# A nanobody interface with Nocardia CutA

The starting design is a 113-residue nanobody that sets its CDR2 along a helix of the target, the divalent cation tolerance protein CutA from Nocardia. Every structure and binding effect described here comes from computation, with nothing measured.

Target sequence: MSTEVWSITTTTPTEEAAVAIADAAVAGRLAGAAWVSGPLQSSWWHLGESGHGSEWKVELRTTTALRDQLAACIKDLHPWDNPELTGTRIEWCLDEYRQWIEKSTGAPE

Starting nanobody: EVQLVESGGGVVQPGGSLRLSCVASRIIVSESIMAWYRQTPGNQRDWLATIYRKGTTQYADSVKGRFTVSRDNAKNTVYLQMNSLRPEDTALYYCRDILSDYWGQGTLVTVSS

A model of the two together, with the target as the first chain:
Amino acid sequence: MSTEVWSITTTTPTEEAAVAIADAAVAGRLAGAAWVSGPLQSSWWHLGESGHGSEWKVELRTTTALRDQLAACIKDLHPWDNPELTGTRIEWCLDEYRQWIEKSTGAPE
Amino acid sequence: EVQLVESGGGVVQPGGSLRLSCVASRIIVSESIMAWYRQTPGNQRDWLATIYRKGTTQYADSVKGRFTVSRDNAKNTVYLQMNSLRPEDTALYYCRDILSDYWGQGTLVTVSS
């Protein structure tokens, strides 16, 4: 198995931004699938004080070959300058799912 | 529907330069994510360069330092400046609007002595 599947996660301040990122990533074939969830309660530090808010999460599936392009796309569409943007390599998945992600991403044939 | 028209291809000697143009209609290039790809017969289209809405650029390792993507928003046009061309750069070059997944018809670049 040479193709690795990645889970990429970002959070946004609005549902509309999350949906825009998810739809663009899939339409652009930078991700094979994306999910939007929320609202999520968040907690964080800002200027030495703790804070909280509501955010929406986008989770996407892509390949190693497209990971960096997907990340750049998310940053470009993101309303924040330094968004939360993380990735985890998927250690195991169904072979048919891996193949489907590969077919669903990249330049069309 | 979106239309992308590539031009500027041609025959050039090794070491030479070309500038490709992609004129867009029914989208605004500065509000989209625009990319260049190339394809040789029997192979997949290879990603080369992207220019993002915010003006940042990204390049494939194979062309970094030799190719530059840019745009002219007043002309709604994206450019690919190709320098230090090699015979292996011979290909059909495509412009793509990533957000709409529309492609141009391509412009042929041939690098030969």

Numbering runs sequentially along each chain, without an antibody scheme. The nanobody's Trp47, Tyr52 and Gln58 cover the target helix from Gln69 onward, while its Ile33, Arg53 and Lys54 gather around target Asp76. In CDR3, Arg96 reaches target Gly28 and Leu99 meets target Leu77. Framework Trp103 rests on the target's Ala107 and Pro108.

All mutations are in the nanobody. Each mutant is made from the running best, initially the starting design, and compared with it.

## The Gln69 to Asp76 helix and its surroundings

Y52R replaces the CDR2 tyrosine that lies across target Ala72, Cys73 and Asp76. The mutant is a far poorer predicted binder, with no reliable placement on the target. A flexible, charged arginine probably cannot replace a flat ring over the small alanine and cysteine side chains.

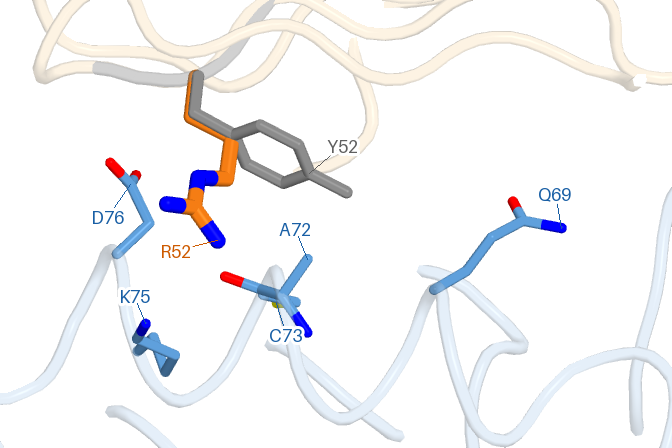
Y52R overlaid on the earlier pose near target Ala72, Cys73 and Asp76, with the old side chain gray, the new one orange and target residues blue. These views use one predicted model apiece and draw its polar contacts as dashes; the discussion ignores those that don't recur across predictions.

The next mutant combines I33T, Y52F, R96K and D101Y. Besides Tyr52, it alters Ile33 against target Asp76, Arg96 with its hydrogen bond to the target's Gly28 backbone, and Asp101, which grazes target Ala27 and Arg29. It is a much poorer predicted binder and has no dependable pose. Even the conservative swaps remove polar atoms, but no one mutation can be blamed.

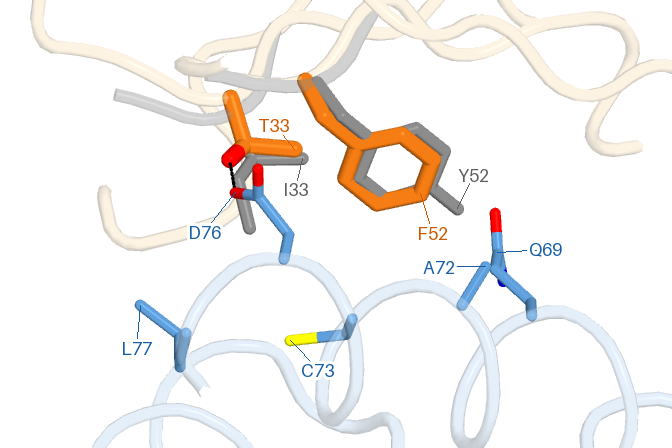
Y52F and I33T beside target Ala72, Cys73 and Asp76.

I33G, Q58S and R96E change residues touching target Asp76, Gln69 and Gly28, respectively. Together they make a far poorer predicted binder whose position is uncertain. Glycine and serine offer less surface, and glutamate cannot donate arginine's hydrogen bond, so any of them could contribute.

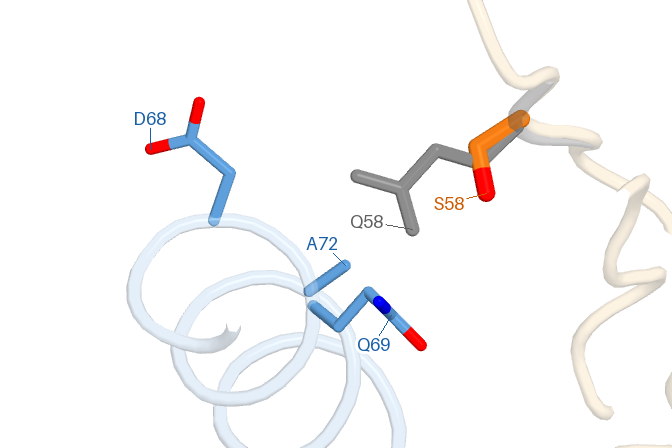
Q58S overlaid on the earlier pose near target Asp68, Gln69 and Ala72.

R53A, T57L and L99I come next. Arg53 forms a salt bridge with target Asp76, hydrogen bonds to its backbone and touches Leu77. Thr57 has no lasting contact, and Leu99 also meets target Leu77. The mutant is a comparable predicted binder and is not kept. Ala53 retains only a main-chain hydrogen bond to Asp76, Ile99 meets target Ala24, and Leu57 stays clear. Lys54 loses its bond to the target's Lys75 backbone. The salt bridge seems dispensable, unless another mutation offsets its loss.

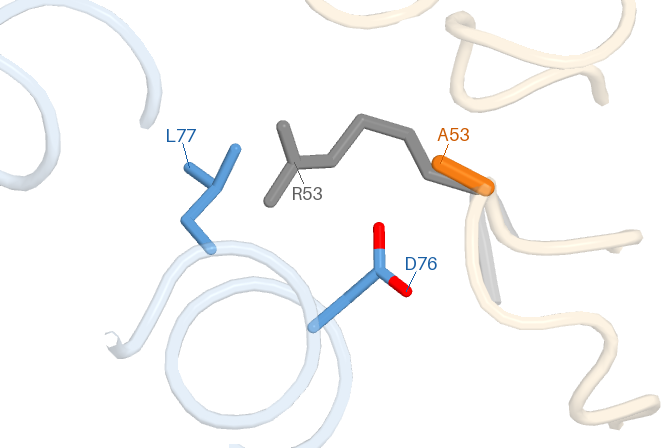
R53A beside target Asp76 and Leu77.

S100G removes a CDR3 side chain that has no regular partner on the target. Predicted binding is essentially unchanged, and the starting design remains the running best. Glycine makes no contact either, which probably explains the indifference.

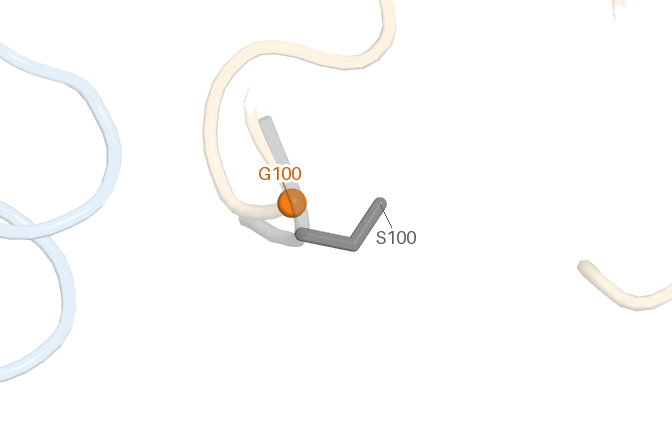
S100G, with no target residue near enough to draw.

R53A returns with Q58L and D101N, altering the salt bridge to target Asp76, the contact with Gln69 and the light touch on Ala27 and Arg29. This mutant is a better predicted binder and becomes the running best.

Leu58 lies against target Asp68 and Gln69, plausibly covering their nonpolar stems. Ala53 keeps its main-chain bond, and Asn101 also brushes target Pro108. Elsewhere, Tyr52 gains a hydrogen bond to the target's Gln69 backbone, Ile98 meets Leu30 and Leu99 meets Ala24, while Lys54 lets go of Lys75. The nanobody seems to settle differently, though the credit cannot be divided among the mutations.

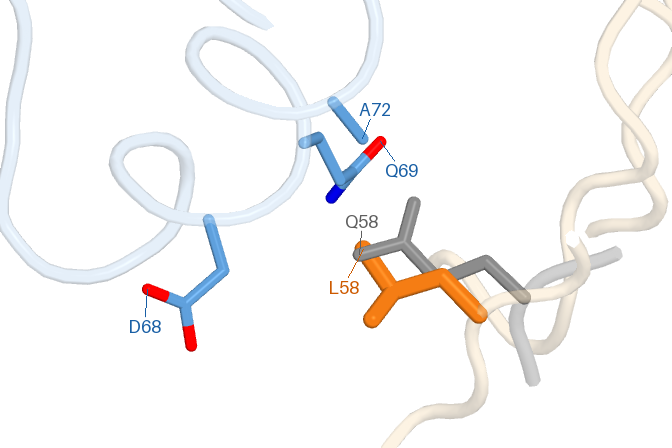
Q58L beside target Asp68, Gln69 and Ala72.

## The CDR2 face and neighboring loops

I33K, Y52F, L58K and L99N alter Ile33, now against target Cys73, along with Tyr52 and Leu58 on the same helix and Leu99 at target Ala24. The result is a far poorer predicted binder that finds no settled pose. Nonpolar contacts receive charged or polar groups, and phenylalanine lacks tyrosine's hydroxyl; either could matter.

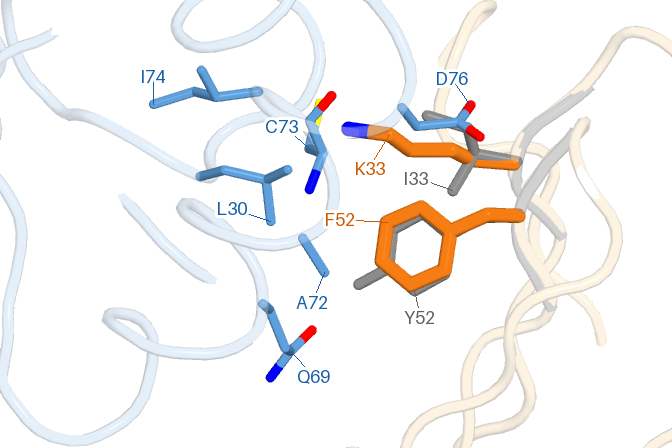
Y52F and I33K overlaid on the earlier pose near target Gln69, Ala72 and Cys73.

Y52L, A53K and L58N all fall in CDR2, where the old residues span the target helix from Asp68 to Asp76. They give a much poorer predicted binder with no trustworthy pose. Arginine was accommodated at 53, so losing the tyrosine ring or the leucine surface seems a likelier cause than adding lysine.

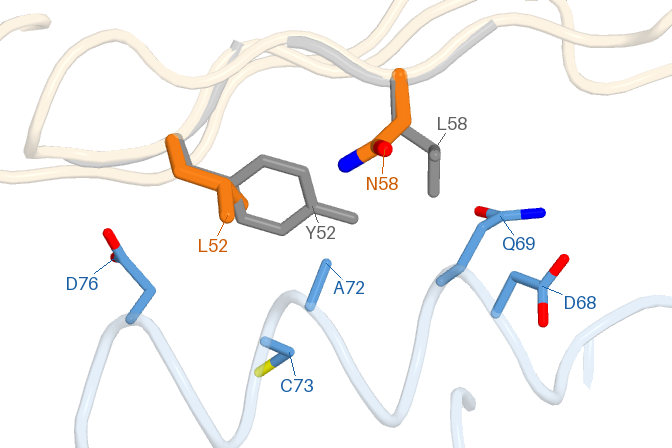
Y52L and L58N overlaid on the earlier pose near target Asp68, Gln69 and Ala72.

I33A, Y52N and I98V shrink residues touching target Cys73, Ala72 and Leu30. With them comes K54Y, replacing a lysine that hydrogen bonds to the target backbone at Asp76 and His78. This is a far poorer predicted binder, and its placement is unresolved. Thinner packing and loss of the lysine's amino group are both possible causes.

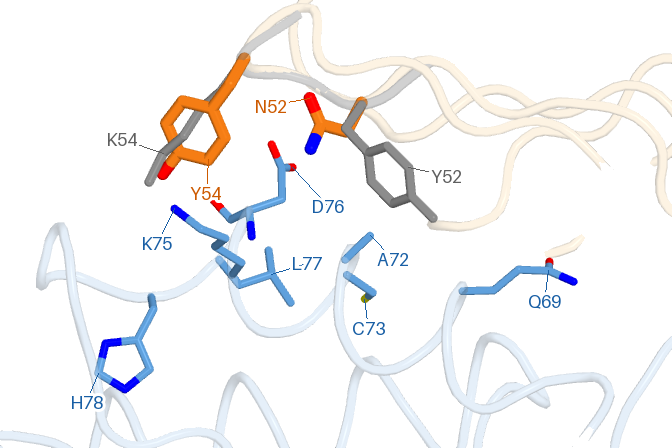
Y52N and K54Y overlaid on the earlier pose near target Ala72, Asp76 and His78.

I33Y, K54G, L58P and N101K change the contacts at target Cys73, Asp76 and Asp68, plus a glancing one near Arg29. The mutant is a much poorer predicted binder, lacking a credible pose. Glycine and proline may disturb the shape of CDR2, although the other mutations could also be responsible.

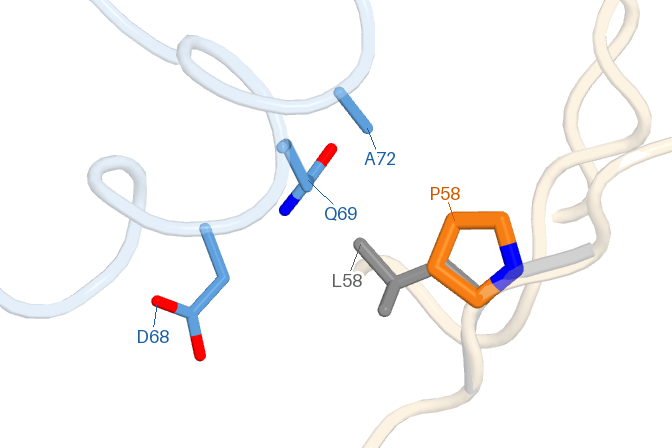
L58P overlaid on the earlier pose near target Asp68, Gln69 and Ala72.

## CDR3 near Ala24 and Leu30, and CDR2 near Gln69

L99I alone moves the branch point of the side chain facing target Ala24. It yields an equivalent predicted binder and is not carried forward. Isoleucine keeps the contact, suggesting that either aliphatic shape serves.

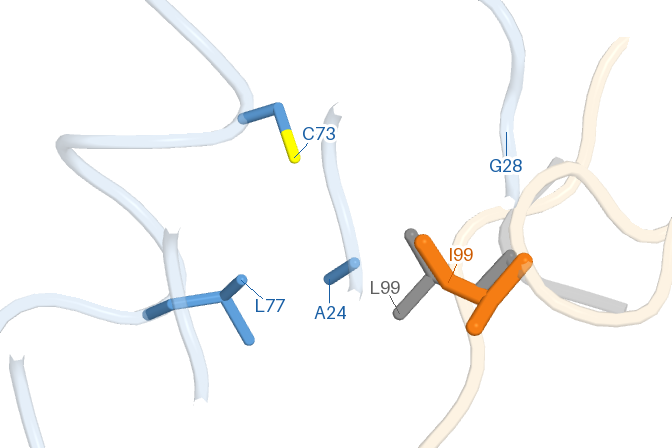
L99I near target Ala24, Gly28, Cys73 and Leu77.

K54N, R96D and I98W replace residues that engage target Asp76 and His78, Gly28, and Leu30, respectively. The combination is a far poorer predicted binder and cannot be placed with confidence. Asparagine has less reach, aspartate reverses a charge and tryptophan may crowd Leu30, but these effects are not separated.

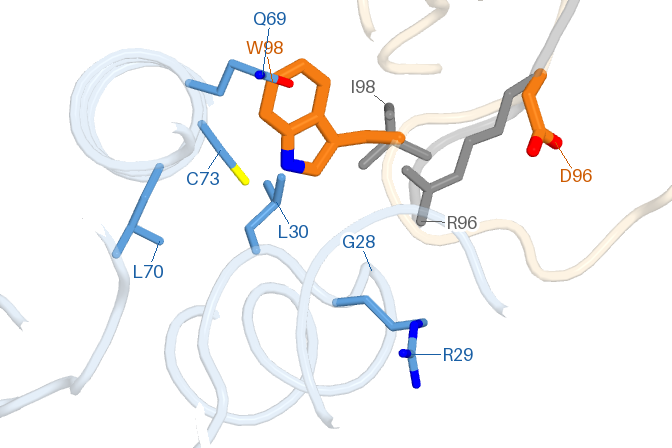
I98W and R96D overlaid on the earlier pose near target Gly28, Arg29 and Leu30.

I33Y, Y52I and I98L rework the packing around target Cys73 and Leu30. A much poorer predicted binder results, without a dependable pose. All the new residues offer nonpolar surface, so shape or the lost Tyr52 hydrogen bond may matter more than hydrophobicity.

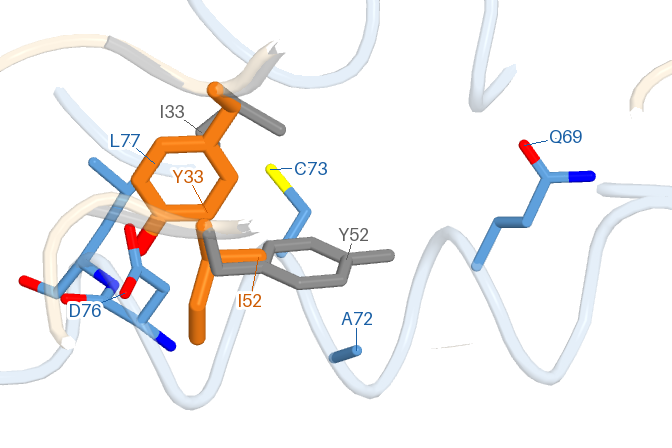
Y52I and I33Y overlaid on the earlier pose near target Ala72, Cys73 and Asp76.

L58H changes only the leucine resting on target Asp68 and Gln69. It makes a far poorer predicted binder with no reliable pose. Glutamine worked here in the starting design, so polarity alone is an unlikely explanation; the rigid ring may fit badly against the helix.

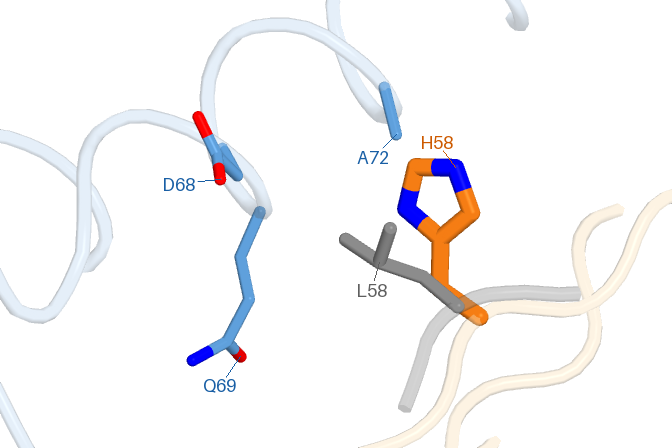
L58H beside target Asp68, Gln69 and Ala72.

Y52F, L58Q and L99I remove the hydroxyl near target Gln69, restore the original glutamine beside Asp68 and alter the contact with Ala24. This mutant is a much poorer predicted binder, and its pose is uncertain. L99I alone was neutral, so suspicion falls on the lost hydroxyl, the lost Leu58, or both.

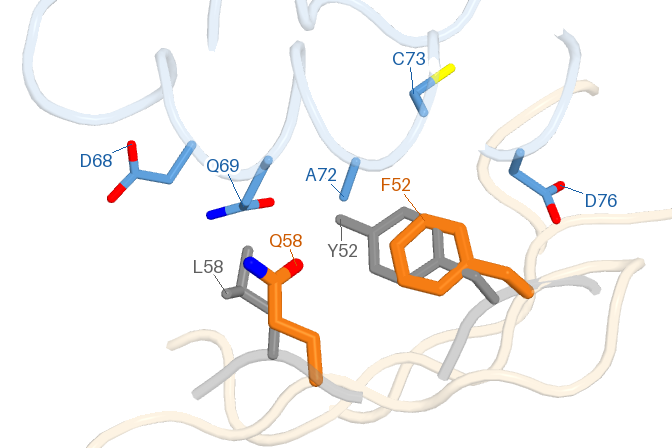
Y52F and L58Q beside target Asp68, Gln69, Ala72 and Cys73.

T50N replaces a CDR2 threonine that only skims target Gln69. The mutant is a far better predicted binder and takes over as the running best. Asn50 hydrogen bonds to Gln69, probably because its amide reaches farther than threonine's hydroxyl. The nanobody's Tyr37 gains contact with target Ala107, and Ile98 with Gly28. Those gains apparently outweigh Lys54 losing its bond to target His78 and Trp103 leaving Pro108.

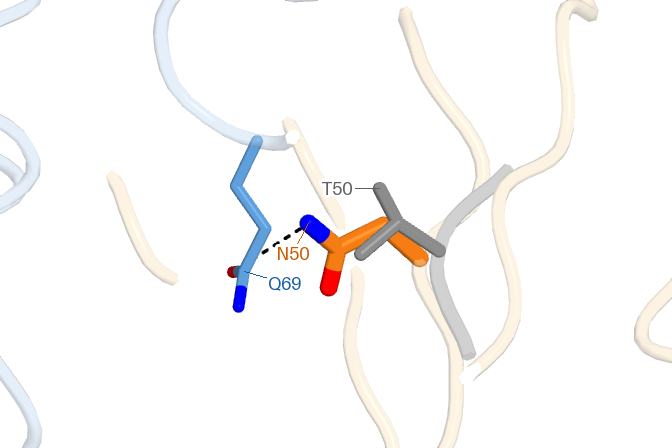
T50N beside target Gln69.

## Across the three CDRs

N50H, A53R, R96W and I98Y are made together. Asn50 bonds to target Gln69 and Ala53 to Asp76. Arg96 now only brushes the target around Gly28 and Pro108, and Ile98 covers Gly28 and Leu30. The mutant is a far poorer predicted binder.

Many contacts nevertheless appear. Arg53 restores the salt bridge, Trp96 and Tyr37 meet target Pro108, and Lys54 bonds to the target's Lys75 and His78 backbone. Tyr98 bonds to the target's Ala24 backbone and reaches Cys73. However, His50 touches Gln69 without a hydrogen bond, Ile33 leaves Cys73 and Leu99 leaves Ala24. The missing Gln69 bond is a plausible cause, though it is not isolated.

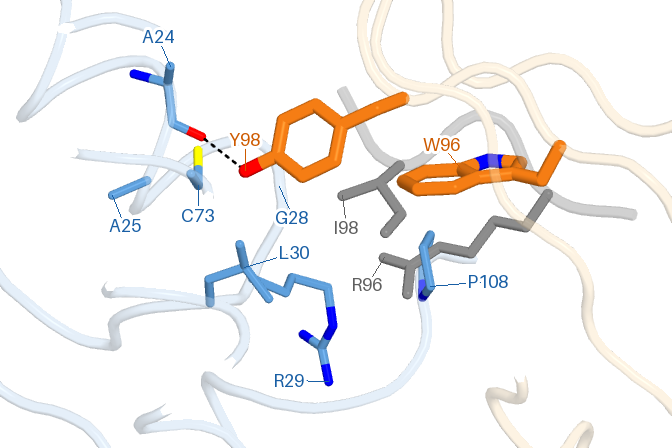
I98Y and R96W near target Ala24, Gly28, Leu30 and Pro108.

I33L, Y52L, L58K and L99F alter the residues lining the target helix from Asp68 to Asp76 and the one facing Ala24. They produce a much poorer predicted binder with no clear placement. As in earlier mutants lacking Tyr52, the lost ring is a suspect, alongside the new charge at 58 and bulk at 99.

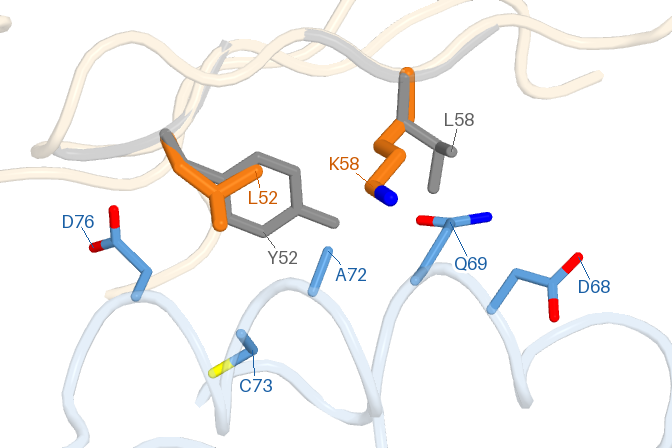
Y52L and L58K overlaid on the earlier pose near target Asp68, Gln69 and Ala72.

I33L, T57L, L99I and S100G change the residues touching target Cys73 and Ala24, plus two with no lasting contact. This is a better predicted binder, and all four mutations are kept. Leu33 only grazes target Leu30, Ile99 stays on Ala24, and Leu57 and Gly100 remain clear. Lys54 regains its bond to target His78, while Asn101 leaves Pro108. These contacts do not readily explain the gain, especially as L99I and S100G were each neutral in earlier designs.

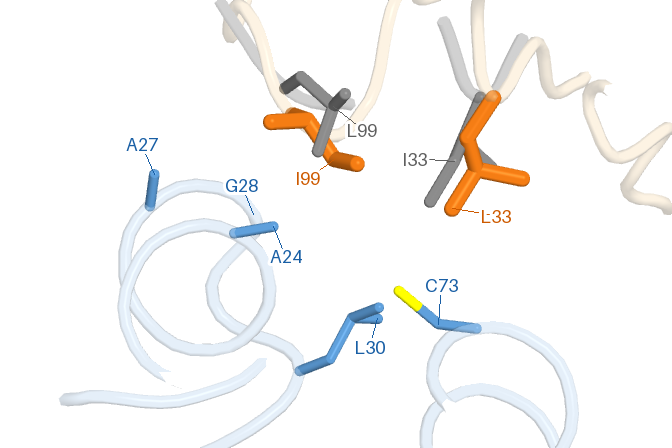
L99I and I33L near target Ala24, Gly28, Leu30 and Cys73.

## What the target favors

That last mutant is the best overall, a far better predicted binder than the start, with a confidently modelled interface. It carries I33L, T50N, R53A, T57L, Q58L, L99I, S100G and D101N.

Final nanobody: EVQLVESGGGVVQPGGSLRLSCVASRIIVSESLMAWYRQTPGNQRDWLANIYAKGTLLYADSVKGRFTVSRDNAKNTVYLQMNSLRPEDTALYYCRDIIGNYWGQGTLVTVSS

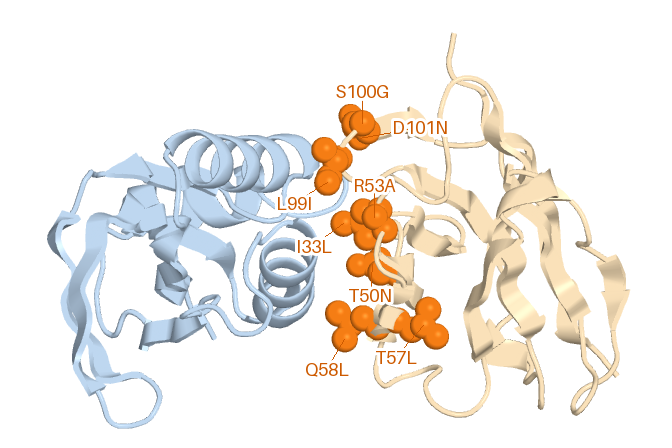
The final complex, with the target pale blue, the nanobody pale orange and side chains that differ from the start as orange spheres.

The predictions favor a binder built around target Gln69. Asn50, the only individually demonstrated gain, hydrogen bonds to it, as do the nanobody's Trp47 and Tyr52. Tyrosine at 52 also covers target Ala72, Cys73 and Asp76, and every mutant lacking it fares far worse, though only arginine is tried alone. Leucine suits position 58 beside target Asp68, where histidine should be avoided.

At the helix's far end, the models favor backbone hydrogen bonds to target Asp76 and His78 from Lys54. Alanine suffices at 53, so the salt bridge appears optional. In CDR3, medium-sized aliphatic residues at 98 and 99 suit target Gly28, Leu30 and Ala24, while framework Trp103 rests on Ala107.

Large aromatics at 98, acids at 96 and replacements for Lys54 occur only in poor combinations, which warrants caution without convicting any one of them. Adding contacts at the edges is not predicted to help when the hydrogen bonding to Gln69 is weakened along the way.